# A helical minibinder against dCTP deaminase

Our starting point was a 92-residue minibinder with two helices laid across its target, a bacterial dUMP-forming dCTP deaminase.

Target: MILSGEYIRERLGKDIFIDPFHEDQLNPNSYNLTLHNELLVYDNRELDMALDNSCSRLIVPSGGLLLEPSRLYLGRTVEFTETRNFVPMLEGRSSIGRLGLFVHVTAGFGDVGFRGYWTLEIFCVQPVRIYAGVQICQIFYHTIEGTYRSYAGGKYHNNRGIQKSLLYREFSEPPSRPPSGTPATGLSSPSP

Starting design: GQNQLDMAAALAFLVYGNDPEVIELQKQFVEAQRNGDDDQLRDVVAQALEHLGYTEEEARERAERILADPIFREAAQFVAGIVERKLARRNQ

In silico complex, binder last:
């Protein structure tokens, strides 16, 4: 079952923690989270899953930042969250999606016991100007049945910043490859 | 441009639509993207546009232009990841 907004409020400080918390961000069945002003973008258009791919920082100024299509931006929530006893989940918002701006979360999501800032994966199909503090996504909570494992030992636990992929840590040795310098636009990703 | 606005509308429909017909369309979208099936992708995008109020003819024409746009492949892949997760939650 998904928790109602009133029940989320009731559990604040007990087993749901959202900091900062603002009443106007609470929805009937979720809580809106806001975009922090720091973004990361991978430096190279061609990425290697076995390597620690480098990123550059971007700061969203008060007048907004125009995002380019065909680029993956990594952001984070302003809010630090911790969730016990419930499964936290993030989704984008339909009004944001109608601008052609799509938000996905893959790291640290859905695990009971996760705490930290959420890393947001952001993609747009056309140029979109974004602003720090915008309610860019929403968190909602599922009940969980049975015995569960805490996320406390996960790769992304207690995240305090924007977290790029840590997949390279699963490799014993990086594969050999030529230097990348291809000036390709966007990441052409094969199937999952 | 108008093509990107149409693409955004179609993809947002696939992510956020809640009708029973949308669930089947979402499954077709994920499958078509996984298999690289351009004909099925075109049909899925056209059906999304029909649900948004375009005629069958307009939807088909717009879907062709959307798939010809170089950014569609990257956008579809990104959005398919979102849709696939939503489908997994529904199936338990």
């Amino acid at each position: 079952m998904i928790l109602s907004g009133e029940y989320i409020r009731e559990r604040l400080g007990k087993d749901i923690f959202i900091d900062p918390f603002h009443e106007d961000q609470l929805n009937p069945n979720s809580y809106n989270l806001t975009l922090h002003n720091e973004l990361l973008v991978y430096d190279n258009r061609e990425l290697d899953m076995a390597l620690d791919n480098s990123c550059s920082r971007l700061i969203v100024p008060s007048g907004g930042l125009l995002l380019e299509p065909s680029r993956l931006y990594l952001g984070r929530t302003v809010e630090f969250t911790e969730t016990r006893n419930f499964v936290p989940m993030l989704e984008g918002r339909s009004s944001i999606g109608r601008l052609g701006l799509f938000v996905h979360v893959t790291a640290g999501f859905g695990d009971v016991g996760f705490r930290g800032y959420w890393t947001l994966e952001i993609f747009c199909v056309q140029p979109v100007r974004i602003y720090a503090g915008v309610q860019i996504c929403q968190i909602f909570y599922h009940t969980i049945e049975g015995t569960y494992r805490s996320y406390a030992g996960g790769k992304y636990h207690n995240n305090r910043g924007i977290q790029k992929s840590l997949l390279y840590r699963e490799f014993s040795e990086p594969p050999s490859r030529p230097p990348s310098g291809t000036p390709a636009t966007g990441l052409s990703s094969p199937s999952p | 441009g108008q093509n990107q606005l149409d693409m955004a509308a179609a993809l947002a429909f696939l992510v956020y639509g809640n009708d029973p017909e949308v669930i089947e369309l979402q499954k077709q979208f994920v499958e078509a993207q996984r298999n690289g099936d351009d004909d099925q992708l075109r049909d899925v995008v056209a059906q999304a546009l029909e649900h948004l109020g375009y005629t069958e003819e307009e939807a088909r024409e717009r879907a062709e232009r959307i798939l010809a746009d170089p950014i569609f492949r990257e956008a579809a892949q990104f959005v398919a990841g979102i849709v696939e997760r939503k489908l997994a939650r529904r199936n338990q």

Binder helix 1 ran from the target's Gln126, past Phe102, to the loop around Arg93. Helix 5 crossed the target's Phe123, Phe102 and His104 and formed salt bridges with Glu91. Nothing here was measured; all structures and binding effects were computational predictions. Each variant was compared with the parent sequence, meaning the best design at that point.

## Helix 5 beside the target's His104

When p.Arg85Ser was introduced, predicted binding improved. The arginine had rested on the target's Phe109 and hydrogen-bonded to the Val105 backbone. Serine bonded to His104 instead, while binder Phe78 picked up the target's Leu72. A short hydroxyl side chain may have suited this spot better, and we carried it forward.

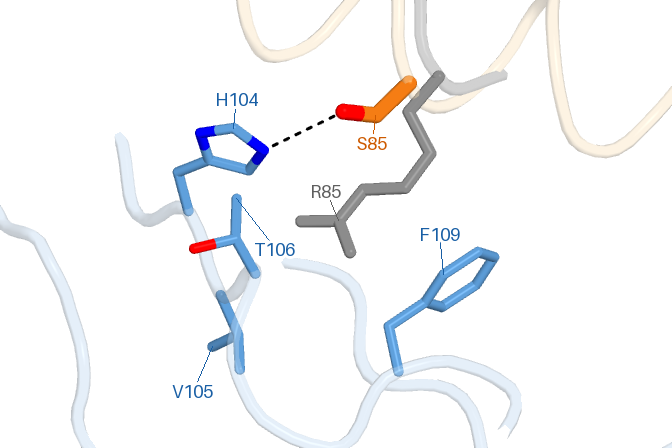
Here is p.Arg85Ser near target His104, Val105 and Phe109, with the old side chain gray, the new one orange and the target blue. Each close-up shows one of several predicted models, with close polar atoms joined by dashes; some don't hold up in repeat predictions, and the text doesn't count them.

## Helix 1 and its surroundings

Together, p.Tyr16Phe, p.Ile71Arg and p.Glu74Ala were predicted to be highly detrimental. They removed the hydroxyl of a tyrosine bonded to the target's Arg93 backbone, put a charge against Phe123 and Val125, and gave up a hydrogen bond to Ser70. No reliable binding arrangement emerged, and we could not single out a cause.

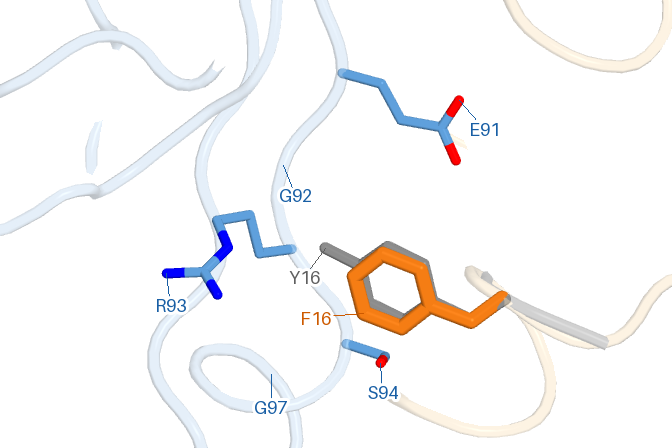
The variant carrying p.Tyr16Phe is overlaid on the earlier pose, near target Gly92, Arg93 and Ser94.

In terms of predicted binding, p.Val15Trp was a big step backward. Valine had sat against the target's Phe102, whereas the tryptophan variant could not be placed with confidence. The indole was probably too bulky.

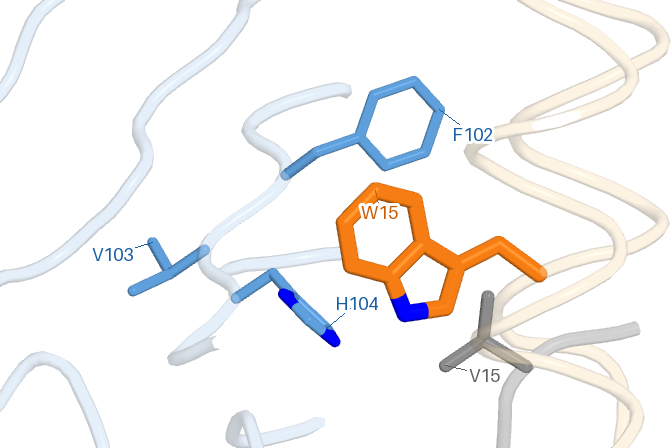
This shows p.Val15Trp beside target Phe102, Val103 and His104.

With p.Leu5Gln in place, the binder was predicted to outperform the parent sequence. Both side chains only grazed the target's Gln126, so the contacts offered no explanation. This variant became the parent sequence.

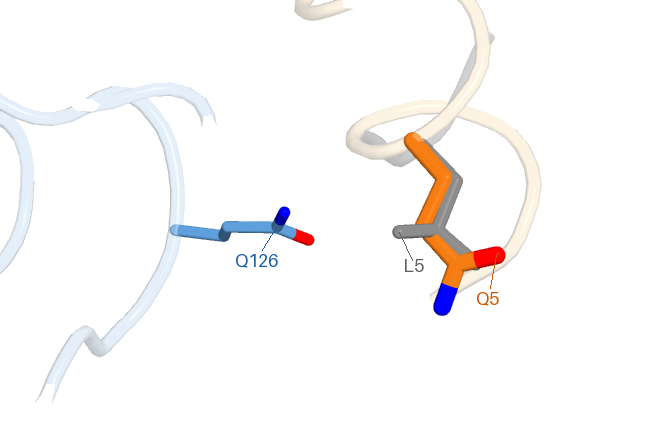
This shows p.Leu5Gln beside target Gln126.

The mutation p.Tyr16His made the modelled binder far less sticky. Histidine still touched the target's Arg93 and Ser94, but lost Gly92 and the backbone hydrogen bond. The shorter ring likely lacked tyrosine's reach, so tyrosine stayed.

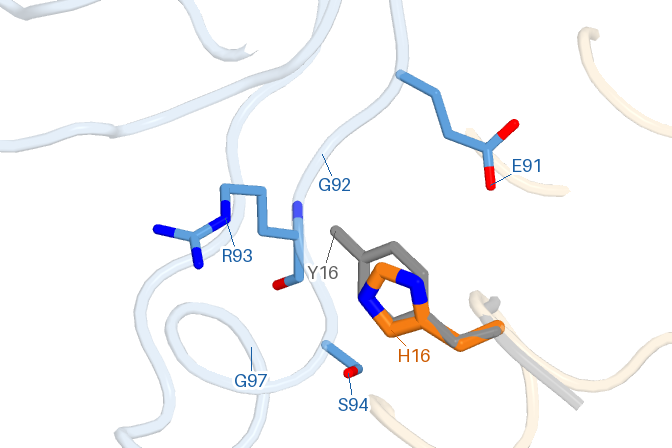
Here p.Tyr16His faces target Gly92, Arg93 and Ser94.

When p.Asn3Val was introduced, computed binding held about steady. Neither residue kept a stable contact with the target. Binder Ile71 regained a contact with the target's Phe123, without evident benefit, and we kept asparagine.

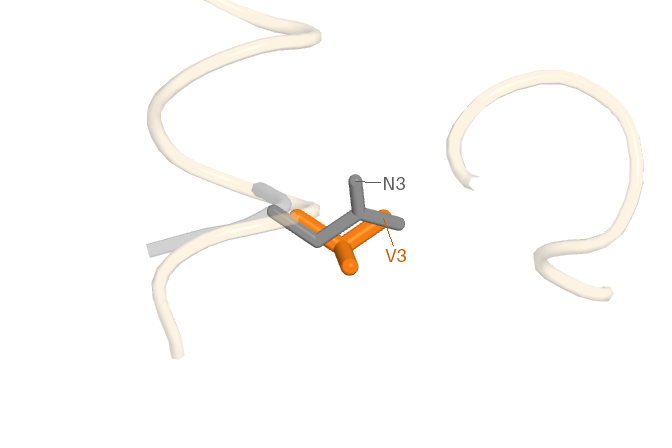
This shows p.Asn3Val, with no target residue close enough to draw.

## Around the target's Phe102

As a group, p.Val15Ile, p.Ile82Tyr and p.Arg89Phe were likely very harmful to predicted binding. Ile15 stayed on the target's Phe102, and Phe89 kept arginine's contacts with Met89 and Phe109. Tyr82 reached beyond His104 to Glu91 and Val103 and hydrogen-bonded to the Gly92 backbone. However, binder Ala12 lost touch with Phe102. Perhaps the added bulk unsettled helix 1, though no mutation was tested alone.

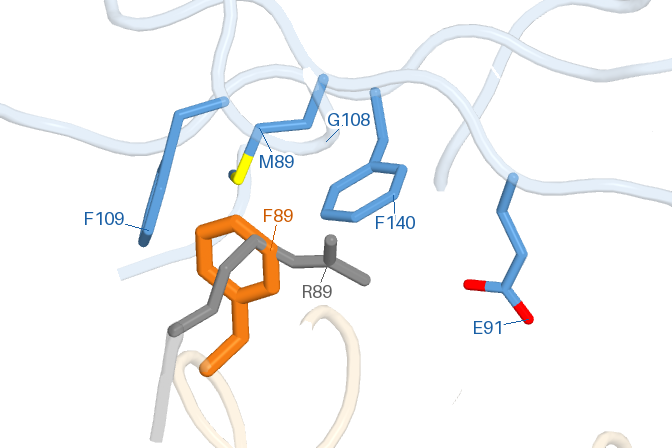
Here p.Arg89Phe sits near target Met89, Glu91 and Phe109.

Tried again, now alongside Gln5, p.Val15Trp was a major predicted setback. Valine's fit against the target's Phe102 once more gave way to an uncertain placement, supporting the idea that space here was limited.

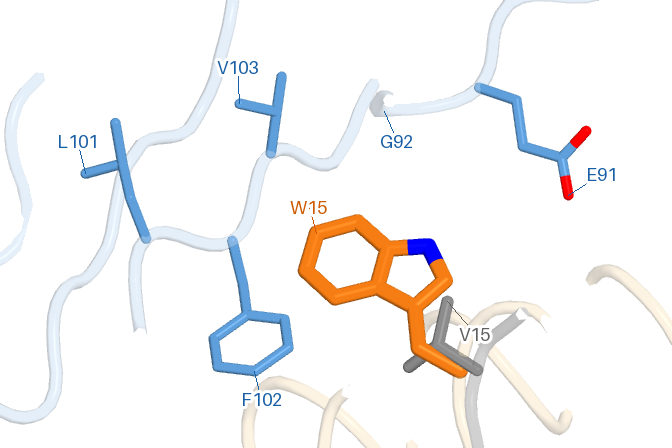
The p.Val15Trp variant is overlaid on the earlier pose, near target Glu91, Gly92 and Phe102.

With p.Ala8Lys, p.Ile71Val and p.Ala75Leu, the binder fell far short of the parent sequence in the predictions. Ala8 had lain lightly against the target's Gly97 to Gly100, Ile71 on Pro69, Ser70 and Val125, and Ala75 on Phe123. No dependable complex was found. Enlarging either alanine could have caused crowding, and shortening isoleucine could have loosened the packing, but we could not separate these effects.

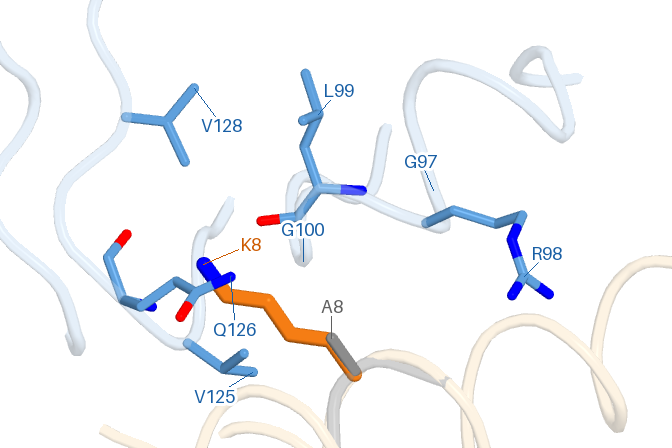
The variant carrying p.Ala8Lys is overlaid on the earlier pose, near target Gly97, Arg98, Val125 and Gln126.

## Helix 3 and the target's loops

The mutation p.Leu41Phe left the modelled binder about as sticky as before. Neither side chain at this helix 3 position engaged the target consistently. Binder Tyr16 added a contact with the target's Glu91, but the variant was not retained.

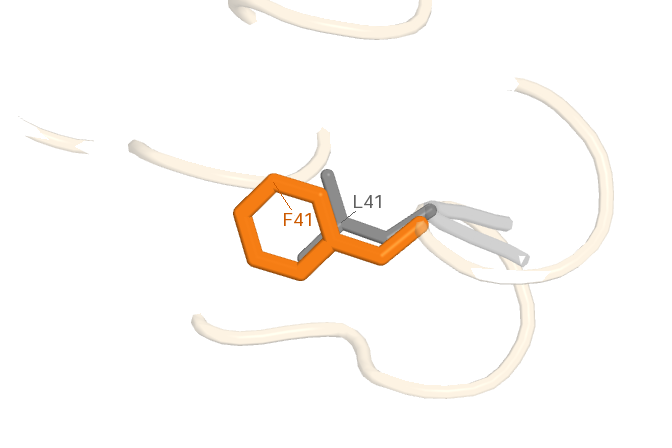
This shows p.Leu41Phe, with no target residue in drawing range.

When p.Tyr16Gly was introduced, predicted binding declined sharply. Glycine held none of tyrosine's contacts with the target's Gly92, Arg93 and Ser94, and it also tends to destabilize helices. Taken with the histidine result, this suggested that the site needed a long aromatic side chain able to reach the backbone.

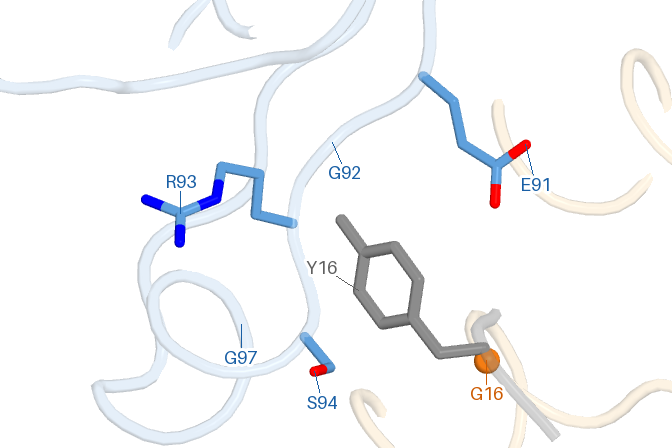
Here p.Tyr16Gly faces target Gly92, Arg93 and Ser94.

The combination of p.Gln4Arg, p.Leu52Asp and p.Gln77Ala was predicted to be beneficial. Arg4 kept glutamine's contact with the target's Gln126 and added a hydrogen bond to the Val125 backbone. Asp52 formed a salt bridge with the target's Arg98, where leucine had made no lasting contact. Position 77 stayed clear of the target, while binder Ile71 again met Phe123. The new polar interactions were plausible contributors, but none was isolated, and all three mutations went forward.

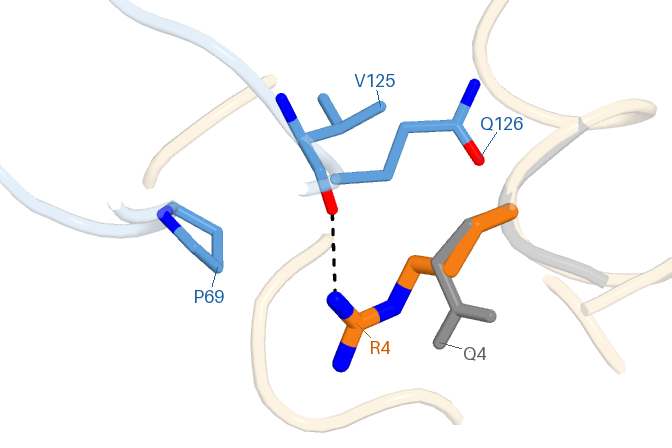
This shows p.Gln4Arg near target Pro69, Val125 and Gln126.

## Along the interface rim

In computed binding, p.Arg4Leu, p.Gly81Lys and p.Lys86Arg together were a long step backward. Leu4 touched the target's Gln126 but could not hydrogen-bond to Val125. Lys81 pressed against His104, which glycine had only brushed. Arg86 preserved the salt bridge to Glu91, and binder Arg89 joined in, while Phe78 lost the target's Ile122. The missing hydrogen bond or crowding near His104 might have been responsible.

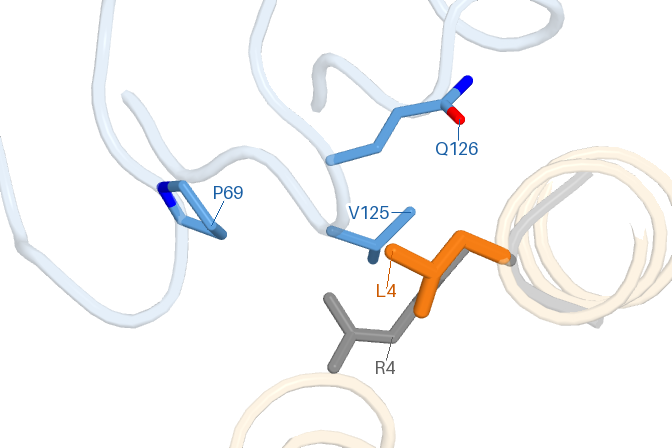
This shows p.Arg4Leu near target Pro69, Val125 and Gln126.

With p.Arg4Pro alone, the binder was predicted to underperform the parent sequence by a wide margin. Like leucine, proline retained the target's Gln126 but lost the Val125 hydrogen bond. That pointed to a role for the bond, although proline might also have altered the start of the helix.

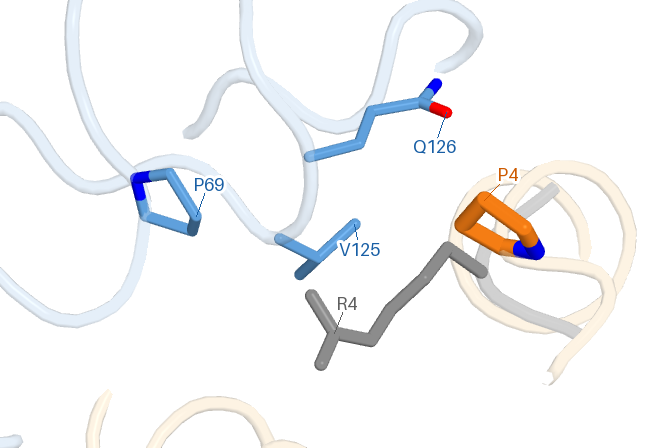
This shows p.Arg4Pro near target Pro69, Val125 and Gln126.

The mutation p.Ser85Thr made the binder neither more nor less sticky in the predictions. Threonine kept the hydrogen bond to the target's His104 and added contact with Phe109. The shared hydroxyl seemed to matter more than the extra methyl group, and serine remained.

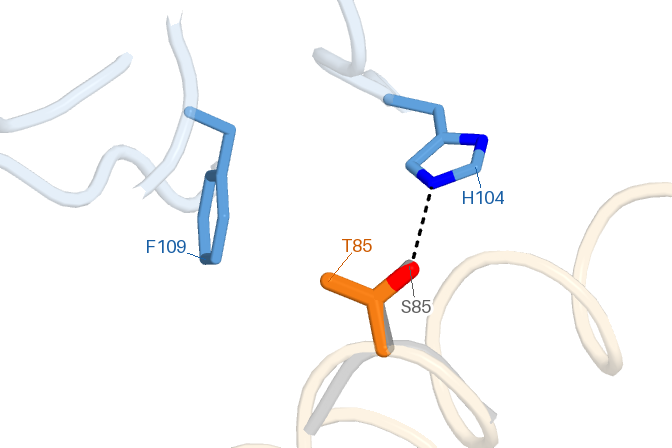
Here p.Ser85Thr sits beside target His104 and Phe109.

## The interface as a whole

The best design carried p.Gln4Arg, p.Leu5Gln, p.Leu52Asp, p.Gln77Ala and p.Arg85Ser. It was predicted to bind far better than the starting design, through a confidently modelled interface.

Final design: GQNRQDMAAALAFLVYGNDPEVIELQKQFVEAQRNGDDDQLRDVVAQALEHDGYTEEEARERAERILADPIFREAAAFVAGIVESKLARRNQ

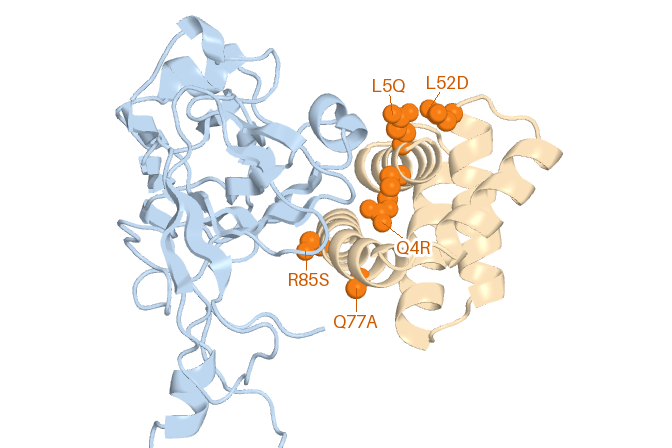
The final complex has the target in pale blue, the binder in pale orange and the changed side chains as orange spheres.

So what did this target want? The predictions favored a snug hydrophobic center, with binder Leu11, Ala12, Val15, Phe78 and Val79 on the target's Phe102, and Ile71, Ala75 and Phe78 on Phe123. Around it they favored well-placed polar groups on the binder: Tyr16 reaching the Arg93 backbone, Arg4 reaching the Val125 backbone, and serine or threonine at 85 meeting His104. Glutamine was preferred to leucine at 5, for unclear reasons. The best design also paired its Asp52 with Arg98, Glu74 with Ser70 and Lys86 with Glu91, though these were never tested singly.

The predictions argued against tryptophan at binder position 15, histidine or glycine at 16, and proline at 4. More tentatively, since these changes came only in groups, they discouraged extra bulk at 8, 75, 81 and 82.